Point mutations in a minibinder against an HK97 gp10 family phage protein

The target was an HK97 gp10 family phage protein from Actinomycetes.

Target sequence: MIADLDLDTNGVRLTVTGLSRTIKRLEKAGAAAQDMRDLMHEVGTIVLAAAQPRAPRRSGRLARTGRAGHGKTKAVVRYGGARAPYAGVIHYGWPDHHIRGRHWVDAALAATRPQQLATLERGITRILKQADLI

Starting binder sequence: ELHPAIRNSPRLRRAWERMSAVLDPEDKELFSKADLLPAEYEAYVNALDRARTPEEVRRVVERMKRLIRAGQ

Co-folded model of the target and the binder:
């Protein structure tokens, strides 16, 4: 499994990817799309819960922008938006302005890898059972 | 002759031996092309551990084949 981080509308978005082929196979075999979206949300929630205590807290505003989202094939953790448009600068840094990157979402991702994997294992087993594939 | 990874894991070896008892050559070709996620394989190995009879093993294998065929 591979996770990507990118900037989205002056924010930070972590996307956990690499499951697209597996998700498509499960759907073709009869798994419900909502069950796959729920699993992706659960993974995102795990990472968000670890990211929250690690978020920079100078004003508190940035930390309050943290959200878990999901797609069918992607788990998403976001910070920033209109309330904290500087989130990307704080996460990645800006060397020309002497701003060190804080990378708190990257740290949360690394810290929760075992829990992400355990959640995926339980979730895939549940999806297979509900689709009568196991 | 067992694949080294299977030979070195008693749990995987037992699962493979039980599956092989119900797989024909066409099934083996199907499984050779399967590209399941480790978590999917683990789910089916756990199901095989719970199977007590050859009929239960066949049911697990048939469901596994259905998933693999969907991905072909």
């Amino acid at each position: 499994m591979i996770a990507d981080l990118d900037l989205d509308t002056n924010g930070v978005r972590l996307t956990v990817t690499g499951l697209s082929r597996t998700i498509k196979r499960l759907e073709k075999a009869g798994a419900a799309a909502q069950d796959m979206r729920d699993l992706m949300h659960e993974v995102g929630t795990i990472v968000l819960a670890a990211a929250q205590p690690r978020a920079p807290r100078r004003s508190g505003r940035l930390a309050r922008t943290g959200r878990a989202g999901h797609g069918k094939t992607k788990a998403v953790v976001r910070y920033g938006g209109a309330r904290a448009p500087y989130a990307g600068v704080i996460h990645y840094g800006w060397p020309d302005h002497h701003i060190r990157g804080r990378h708190w979402v990257d740290a949360a991702l690394a810290a929760t890898r075992p829990q992400q994997l355990a959640t995926l294992e339980r979730g895939i087993t549940r999806i297979l059972k509900q689709a009568d594939l196991i | 002759e067992l694949h080294p990874a299977i030979r070195n894991s008693p749990r995987l070896r037992r699962a493979w031996e039980r599956m092989s008892a119900v797989l024909d050559p066409e099934d083996k070709e199907l499984f050779s092309k399967a590209d399941l996620l480790p978590a999917e394989y683990e789910a089916y190995v756990n199901a095989l551990d719970r199977a007590r009879t050859p009929e239960e093993v066949r049911r697990v294998v048939e469901r596994m084949k259905r998933l693999i065929r969907a991905g072909q």

All structures and binding outcomes were computed rather than measured, and reflect a model's prediction of each variant's interface.

1. Leu37Tyr changed a binder loop residue that rested against the target's Leu19 and Thr22. The mutant scored above the starting sequence and became the working design. Tyrosine kept both contacts and also reached target Ile124, although binder Leu67 lost touch with target Leu128. The larger ring probably covered more of this mostly nonpolar patch.

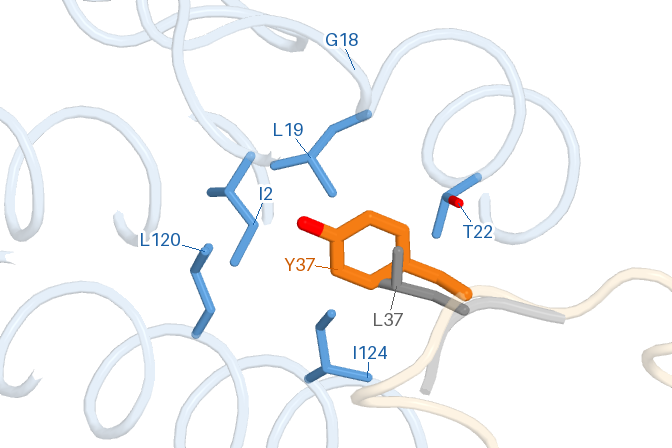
Leu37Tyr, with the old side chain gray, the new one orange, and target residues, including Leu19, Thr22 and Ile124, blue. The close-ups each come from a single predicted structure, whose polar contacts are dashed; the text goes by what most predictions agree on, which may be fewer bonds.

2. Ala70Asp, in binder helix 5, replaced a methyl group lying against target Lys28 and Ala29. The calculation strongly disfavored it, and no reliable bound arrangement emerged. In this design, the interface may have been unable to absorb the cost of a charge at a small packing site.

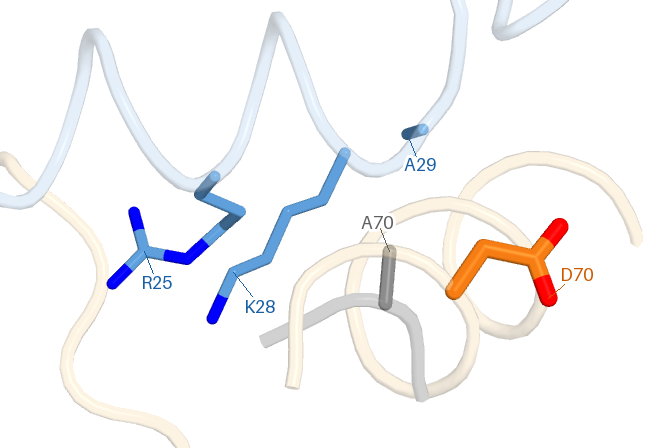
Ala70Asp beside target Arg25, Lys28 and Ala29.

3. Glu40Asp shortened a helix 4 side chain that touched target Thr22 and formed a salt bridge with Arg25. The predicted loss was large, and the model could not place the binder with confidence. Since the charge was unchanged, glutamate's extra reach was probably what mattered.

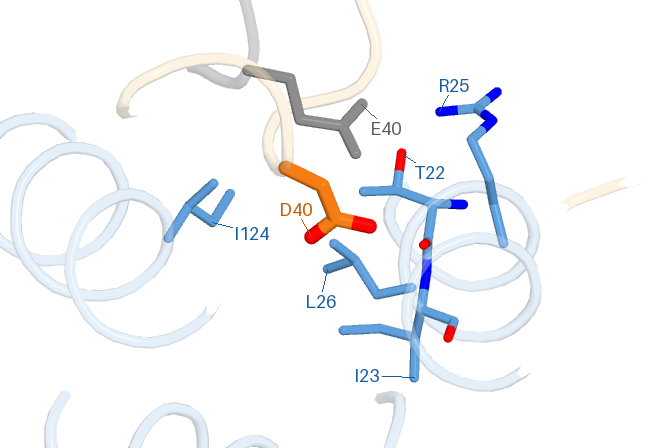
Glu40Asp overlaid on the working design's pose, near target Thr22 and Arg25.

4. Tyr37Ser removed the loop's aromatic ring from target Leu19, Thr22 and Ile124. This mutant ranked far lower. Its docking was uncertain, suggesting that the working design relied on the nonpolar surface buried at position 37.

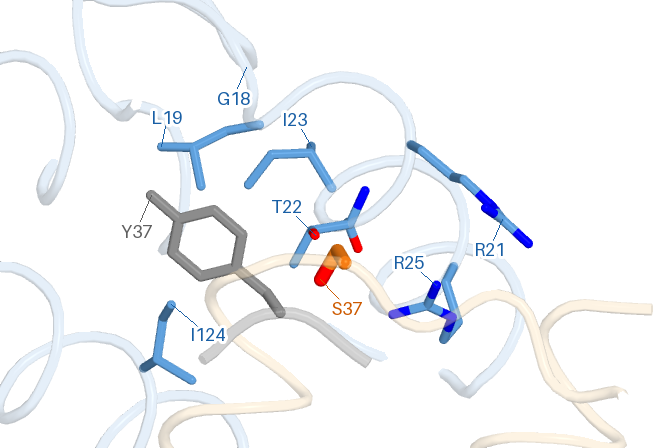
Tyr37Ser superimposed on the working design's pose, with target Leu19, Thr22 and Ile124.

5. Arg63Glu reversed a charge in helix 5, where arginine paired with target Asp132, lay against Leu133 and Ile134, and hydrogen-bonded to the Ile134 backbone. By the model, the mutant was much less likely to bind. No dependable complex formed, plausibly because glutamate would repel Asp132 and could not donate the hydrogen bond.

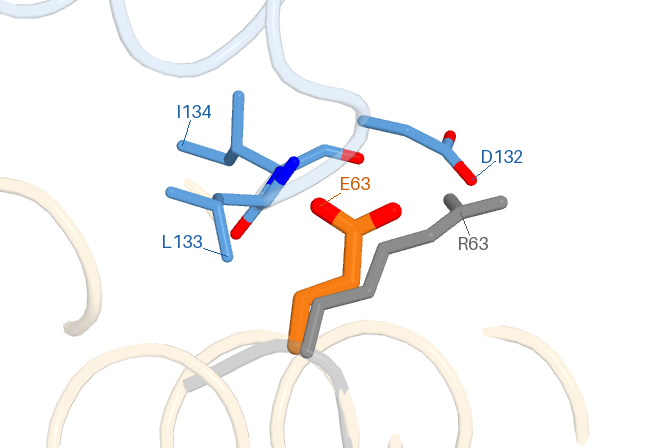
Arg63Glu laid onto the working design's pose, by target Asp132, Leu133 and Ile134.

6. Gly71Tyr added a ring in helix 5, where glycine only grazed target Arg25. The ranking hardly moved, and glycine was retained. Tyrosine met target Arg25 and Leu26, and binder Leu67 regained target Leu128. However, binder Leu36 and Leu67 lost target Arg25, and binder Ala70 lost target Lys28, so the changes may have cancelled.

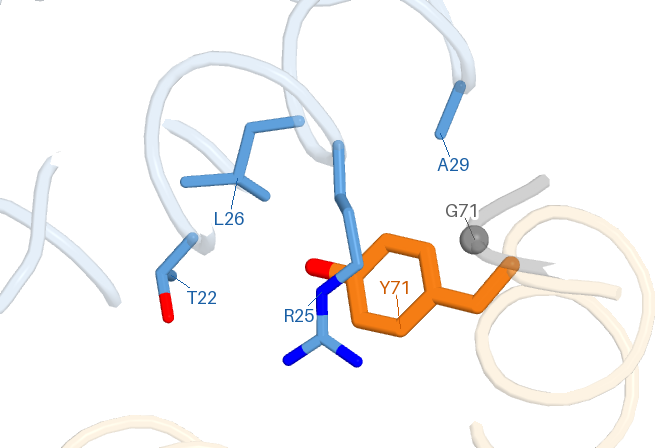
Gly71Tyr with target Arg25, Leu26 and Ala29.

7. Tyr37Gly deleted the loop side chain that contacted target Leu19, Thr22 and Ile124. The mutant scored far below the working design and had no trustworthy placement. As with serine, lost packing was the likely cause, perhaps compounded by a more flexible loop.

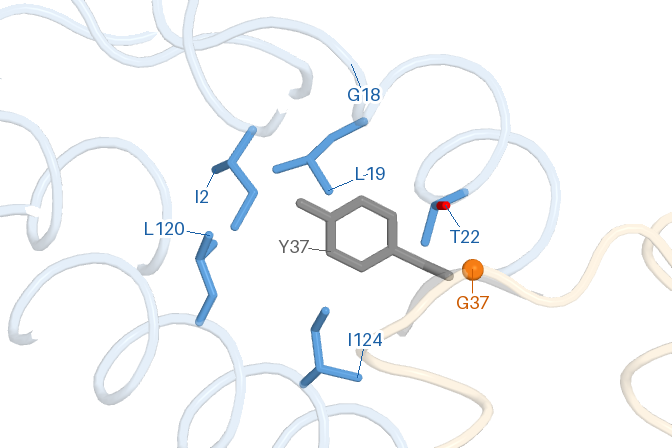
Tyr37Gly overlaid on the working design's pose, near target Leu19, Thr22 and Ile124.

8. Leu36Glu put an acid in place of a loop leucine that leaned on target Arg25. A large predicted loss followed, with no well-defined docking. Although glutamate can pair with arginine, this site seemed to need nonpolar packing, and the binder's nearby Asp35 and Glu40 already supplied negative charge.

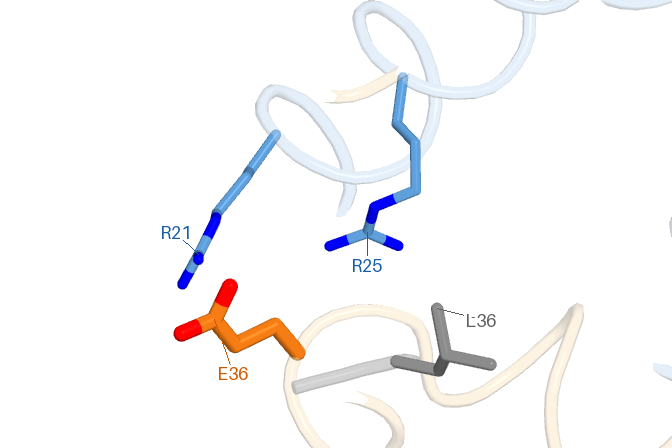
Leu36Glu superimposed on the working design's pose, with target Arg21 and Arg25.

9. Tyr37Val substituted a short, branched side chain for the loop ring touching target Leu19, Thr22 and Ile124. It ranked lower. Valine held only Thr22, although binder Leu67 recovered target Leu128. Hydrophobic character without reach was apparently insufficient in this design.

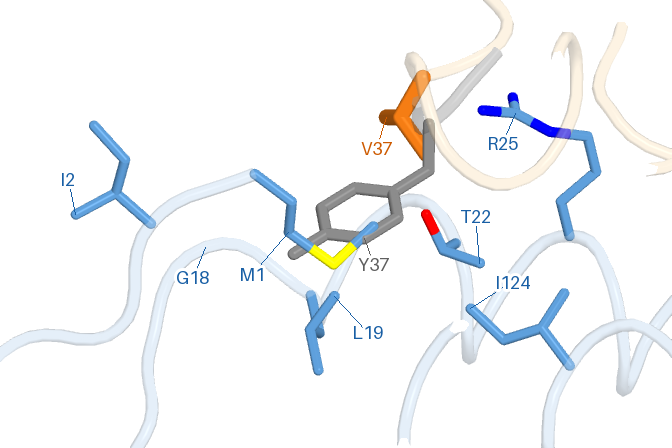
Tyr37Val among target Leu19, Thr22 and Ile124.

10. Leu36Trp enlarged the loop residue lying along target Arg25. The mutant was less likely to bind, by the model, and leucine stayed. Tryptophan scarcely reached Arg25, suggesting that its broad, rigid ring fitted poorly where leucine had sat.

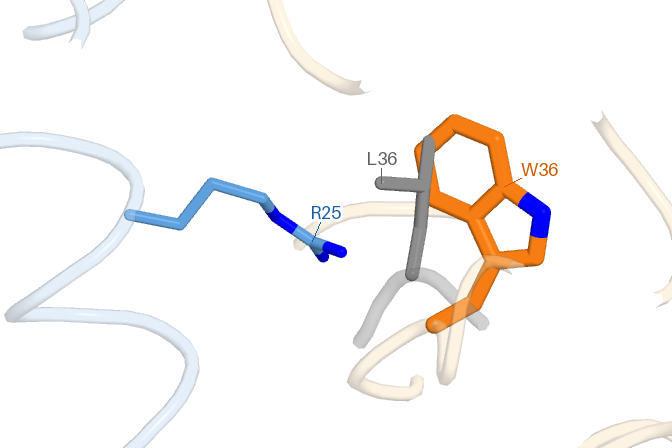
Leu36Trp next to target Arg25.

11. Leu67Tyr altered a helix 5 residue in contact with target Arg25 and Leu133. Strongly favored by the calculation, this mutant became the working design. Tyrosine kept those partners and added target Leu26, Ala29 and Leu128, probably filling a hydrophobic hollow more completely. Elsewhere, binder Glu40 gained a hydrogen bond to target Thr22, while binder Tyr37, Ala43 and Ala70 lost contact with target Thr22, Thr125 and Lys28, respectively.

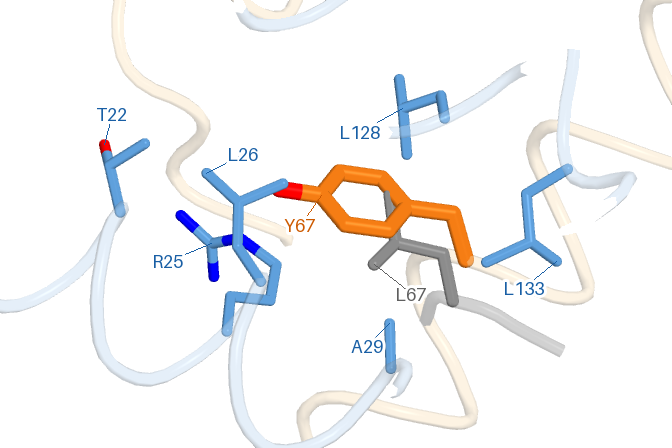
Leu67Tyr among target Arg25, Leu26, Ala29, Leu128 and Leu133.

12. Ala39His introduced a polar ring in helix 4, where alanine sat against target Leu120 and Glu121. The mutant ranked far lower. Histidine instead hydrogen-bonded to target Thr22. New contacts appeared, including a salt bridge from binder Arg66 to target Asp132, but binder Glu42 and Asn46 lost target Glu121, and binder Asp35 lost its backbone hydrogen bond to target Arg25. The ring was probably too large for alanine's place.

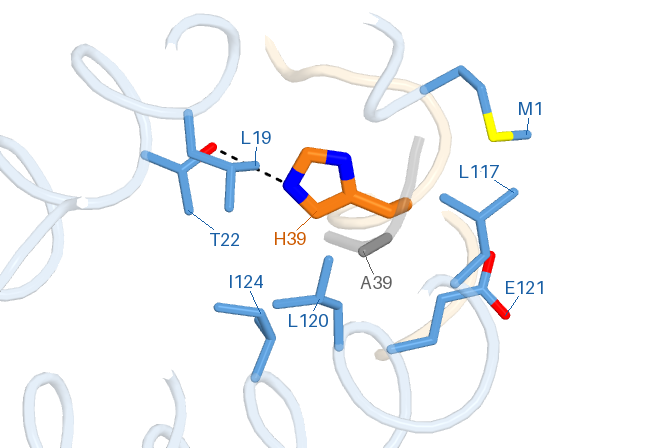
Ala39His with target Thr22, Leu120 and Glu121.

13. Leu36Glu was made again, now alongside Tyr67, with the loop leucine still resting on target Arg25. It scored far below the working design. Once more the model found no convincing complex, supporting a need for nonpolar contact here.

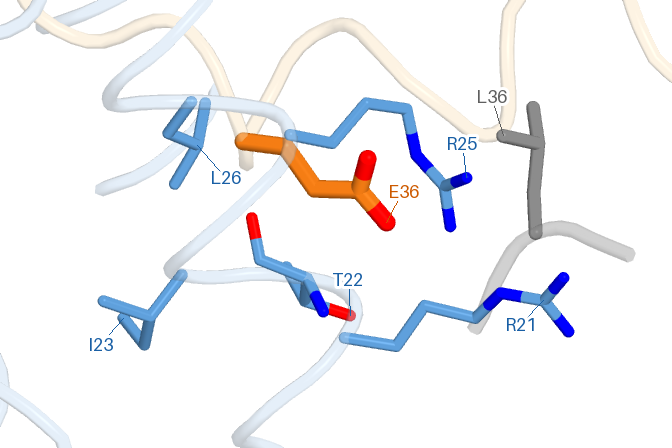
Leu36Glu laid onto the working design's pose, near target Arg21, Thr22 and Arg25.

14. Tyr37Ser was also repeated, the loop tyrosine now lying against target Gly18, Leu19 and Leu120. Predicted binding was essentially unchanged, and tyrosine was kept. Serine made a hydrogen bond to target Thr22. Only Leu67Tyr distinguished this mutant from mutant 4, so better anchoring at position 67 had probably reduced the dependence on packing at 37.

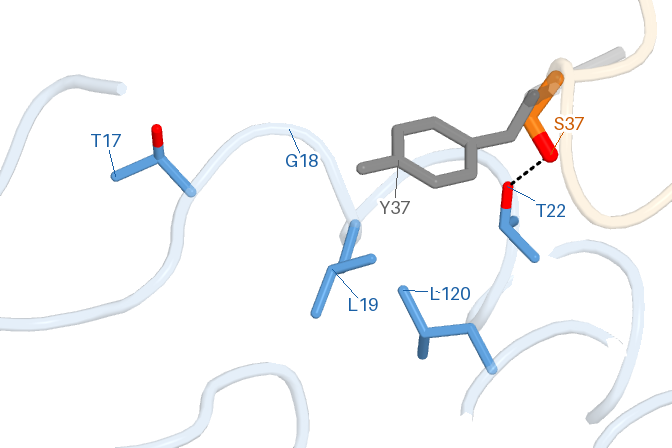
Tyr37Ser beside target Gly18, Leu19, Thr22 and Leu120.

15. Asn46Gln lengthened a helix 4 amide that hydrogen-bonded to target Glu121. The result was a large predicted loss. Glutamine lost that bond and merely brushed target Thr125, the binder shifted, and its Ala47 parted from target Ile134. The bond's geometry evidently suited the shorter side chain, which may have helped position the helix.

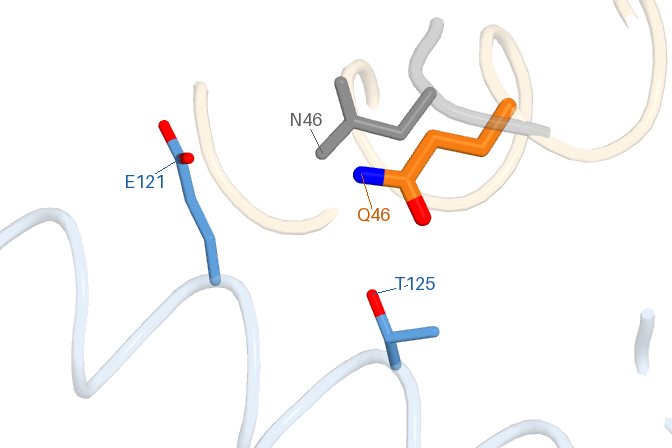
Asn46Gln with target Glu121 and Thr125.

16. Arg59Asn removed a charge from a helix 5 position with no persistent target contact. The mutant ranked about level with the working design and was not adopted. Asparagine made no lasting contact either, consistent with a position outside the interface.

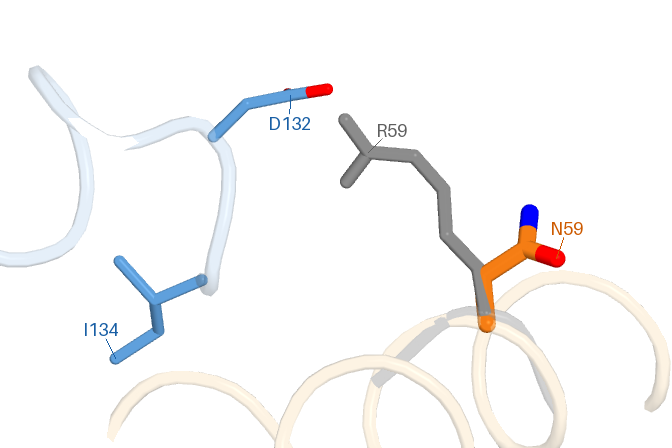
Arg59Asn shown with target Asp132 and Ile134.

17. Ala70Asp was revisited in helix 5, where alanine now touched only target Ala29. The calculation favored the mutant, which became the working design. Aspartate made only glancing contact with target Lys28. Charge attraction may have helped, but the contacts did not explain the gain. Tyr67 was the sole difference from mutant 2, and its packing may have made alanine's dispensable.

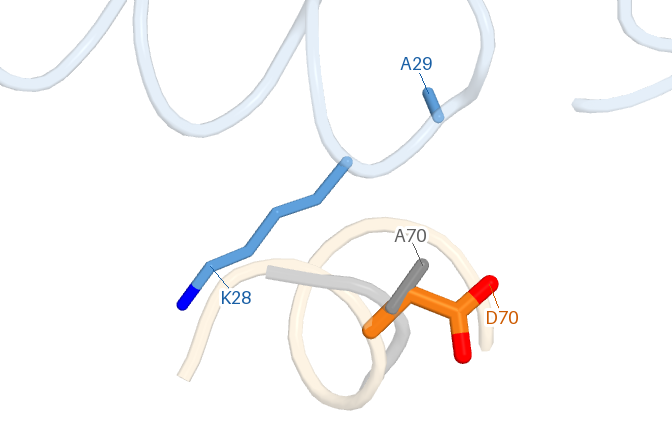
Ala70Asp beside target Lys28 and Ala29.

The best design was mutant 17, carrying Leu37Tyr, Leu67Tyr and Ala70Asp. It ranked far above the starting binder, and its interface was predicted with confidence.

Final binder sequence: ELHPAIRNSPRLRRAWERMSAVLDPEDKELFSKADLYPAEYEAYVNALDRARTPEEVRRVVERMKRYIRDGQ

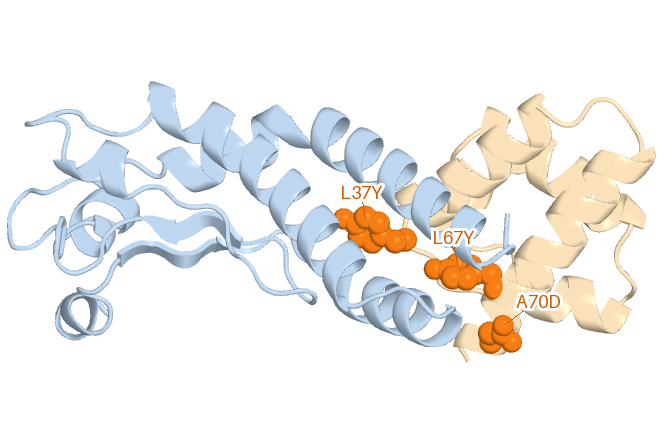
The whole final complex, with the target pale blue, the binder pale orange, and side chains that differ from the start as orange spheres.

Overall, the predictions favored hydrophobic packing supported by precisely placed polar groups. Binder position 67 preferred tyrosine to leucine against target Arg25, Leu26, Ala29 and Leu128. Binder Tyr44, never mutated, covered target Leu128, Leu133 and Ile134. In the binder's loop, the model favored leucine at 36 and tyrosine at 37, although serine served about as well at 37 once Tyr67 was present. Aspartate at 70 was likewise favored only with Tyr67, so a mutation's predicted effect could depend on the rest of the interface.

The favored polar contacts joined binder Glu40 to target Arg25 and Thr22, binder Asn46 to target Glu121, and binder Arg63 to target Asp132 and the Ile134 backbone. Binder Asp35 also paired with target Arg21, but was not varied. The predictions argued against an acid at 36 or 63, a bulky ring at 36 or 39, and even a one-carbon shortening at 40 or lengthening at 46.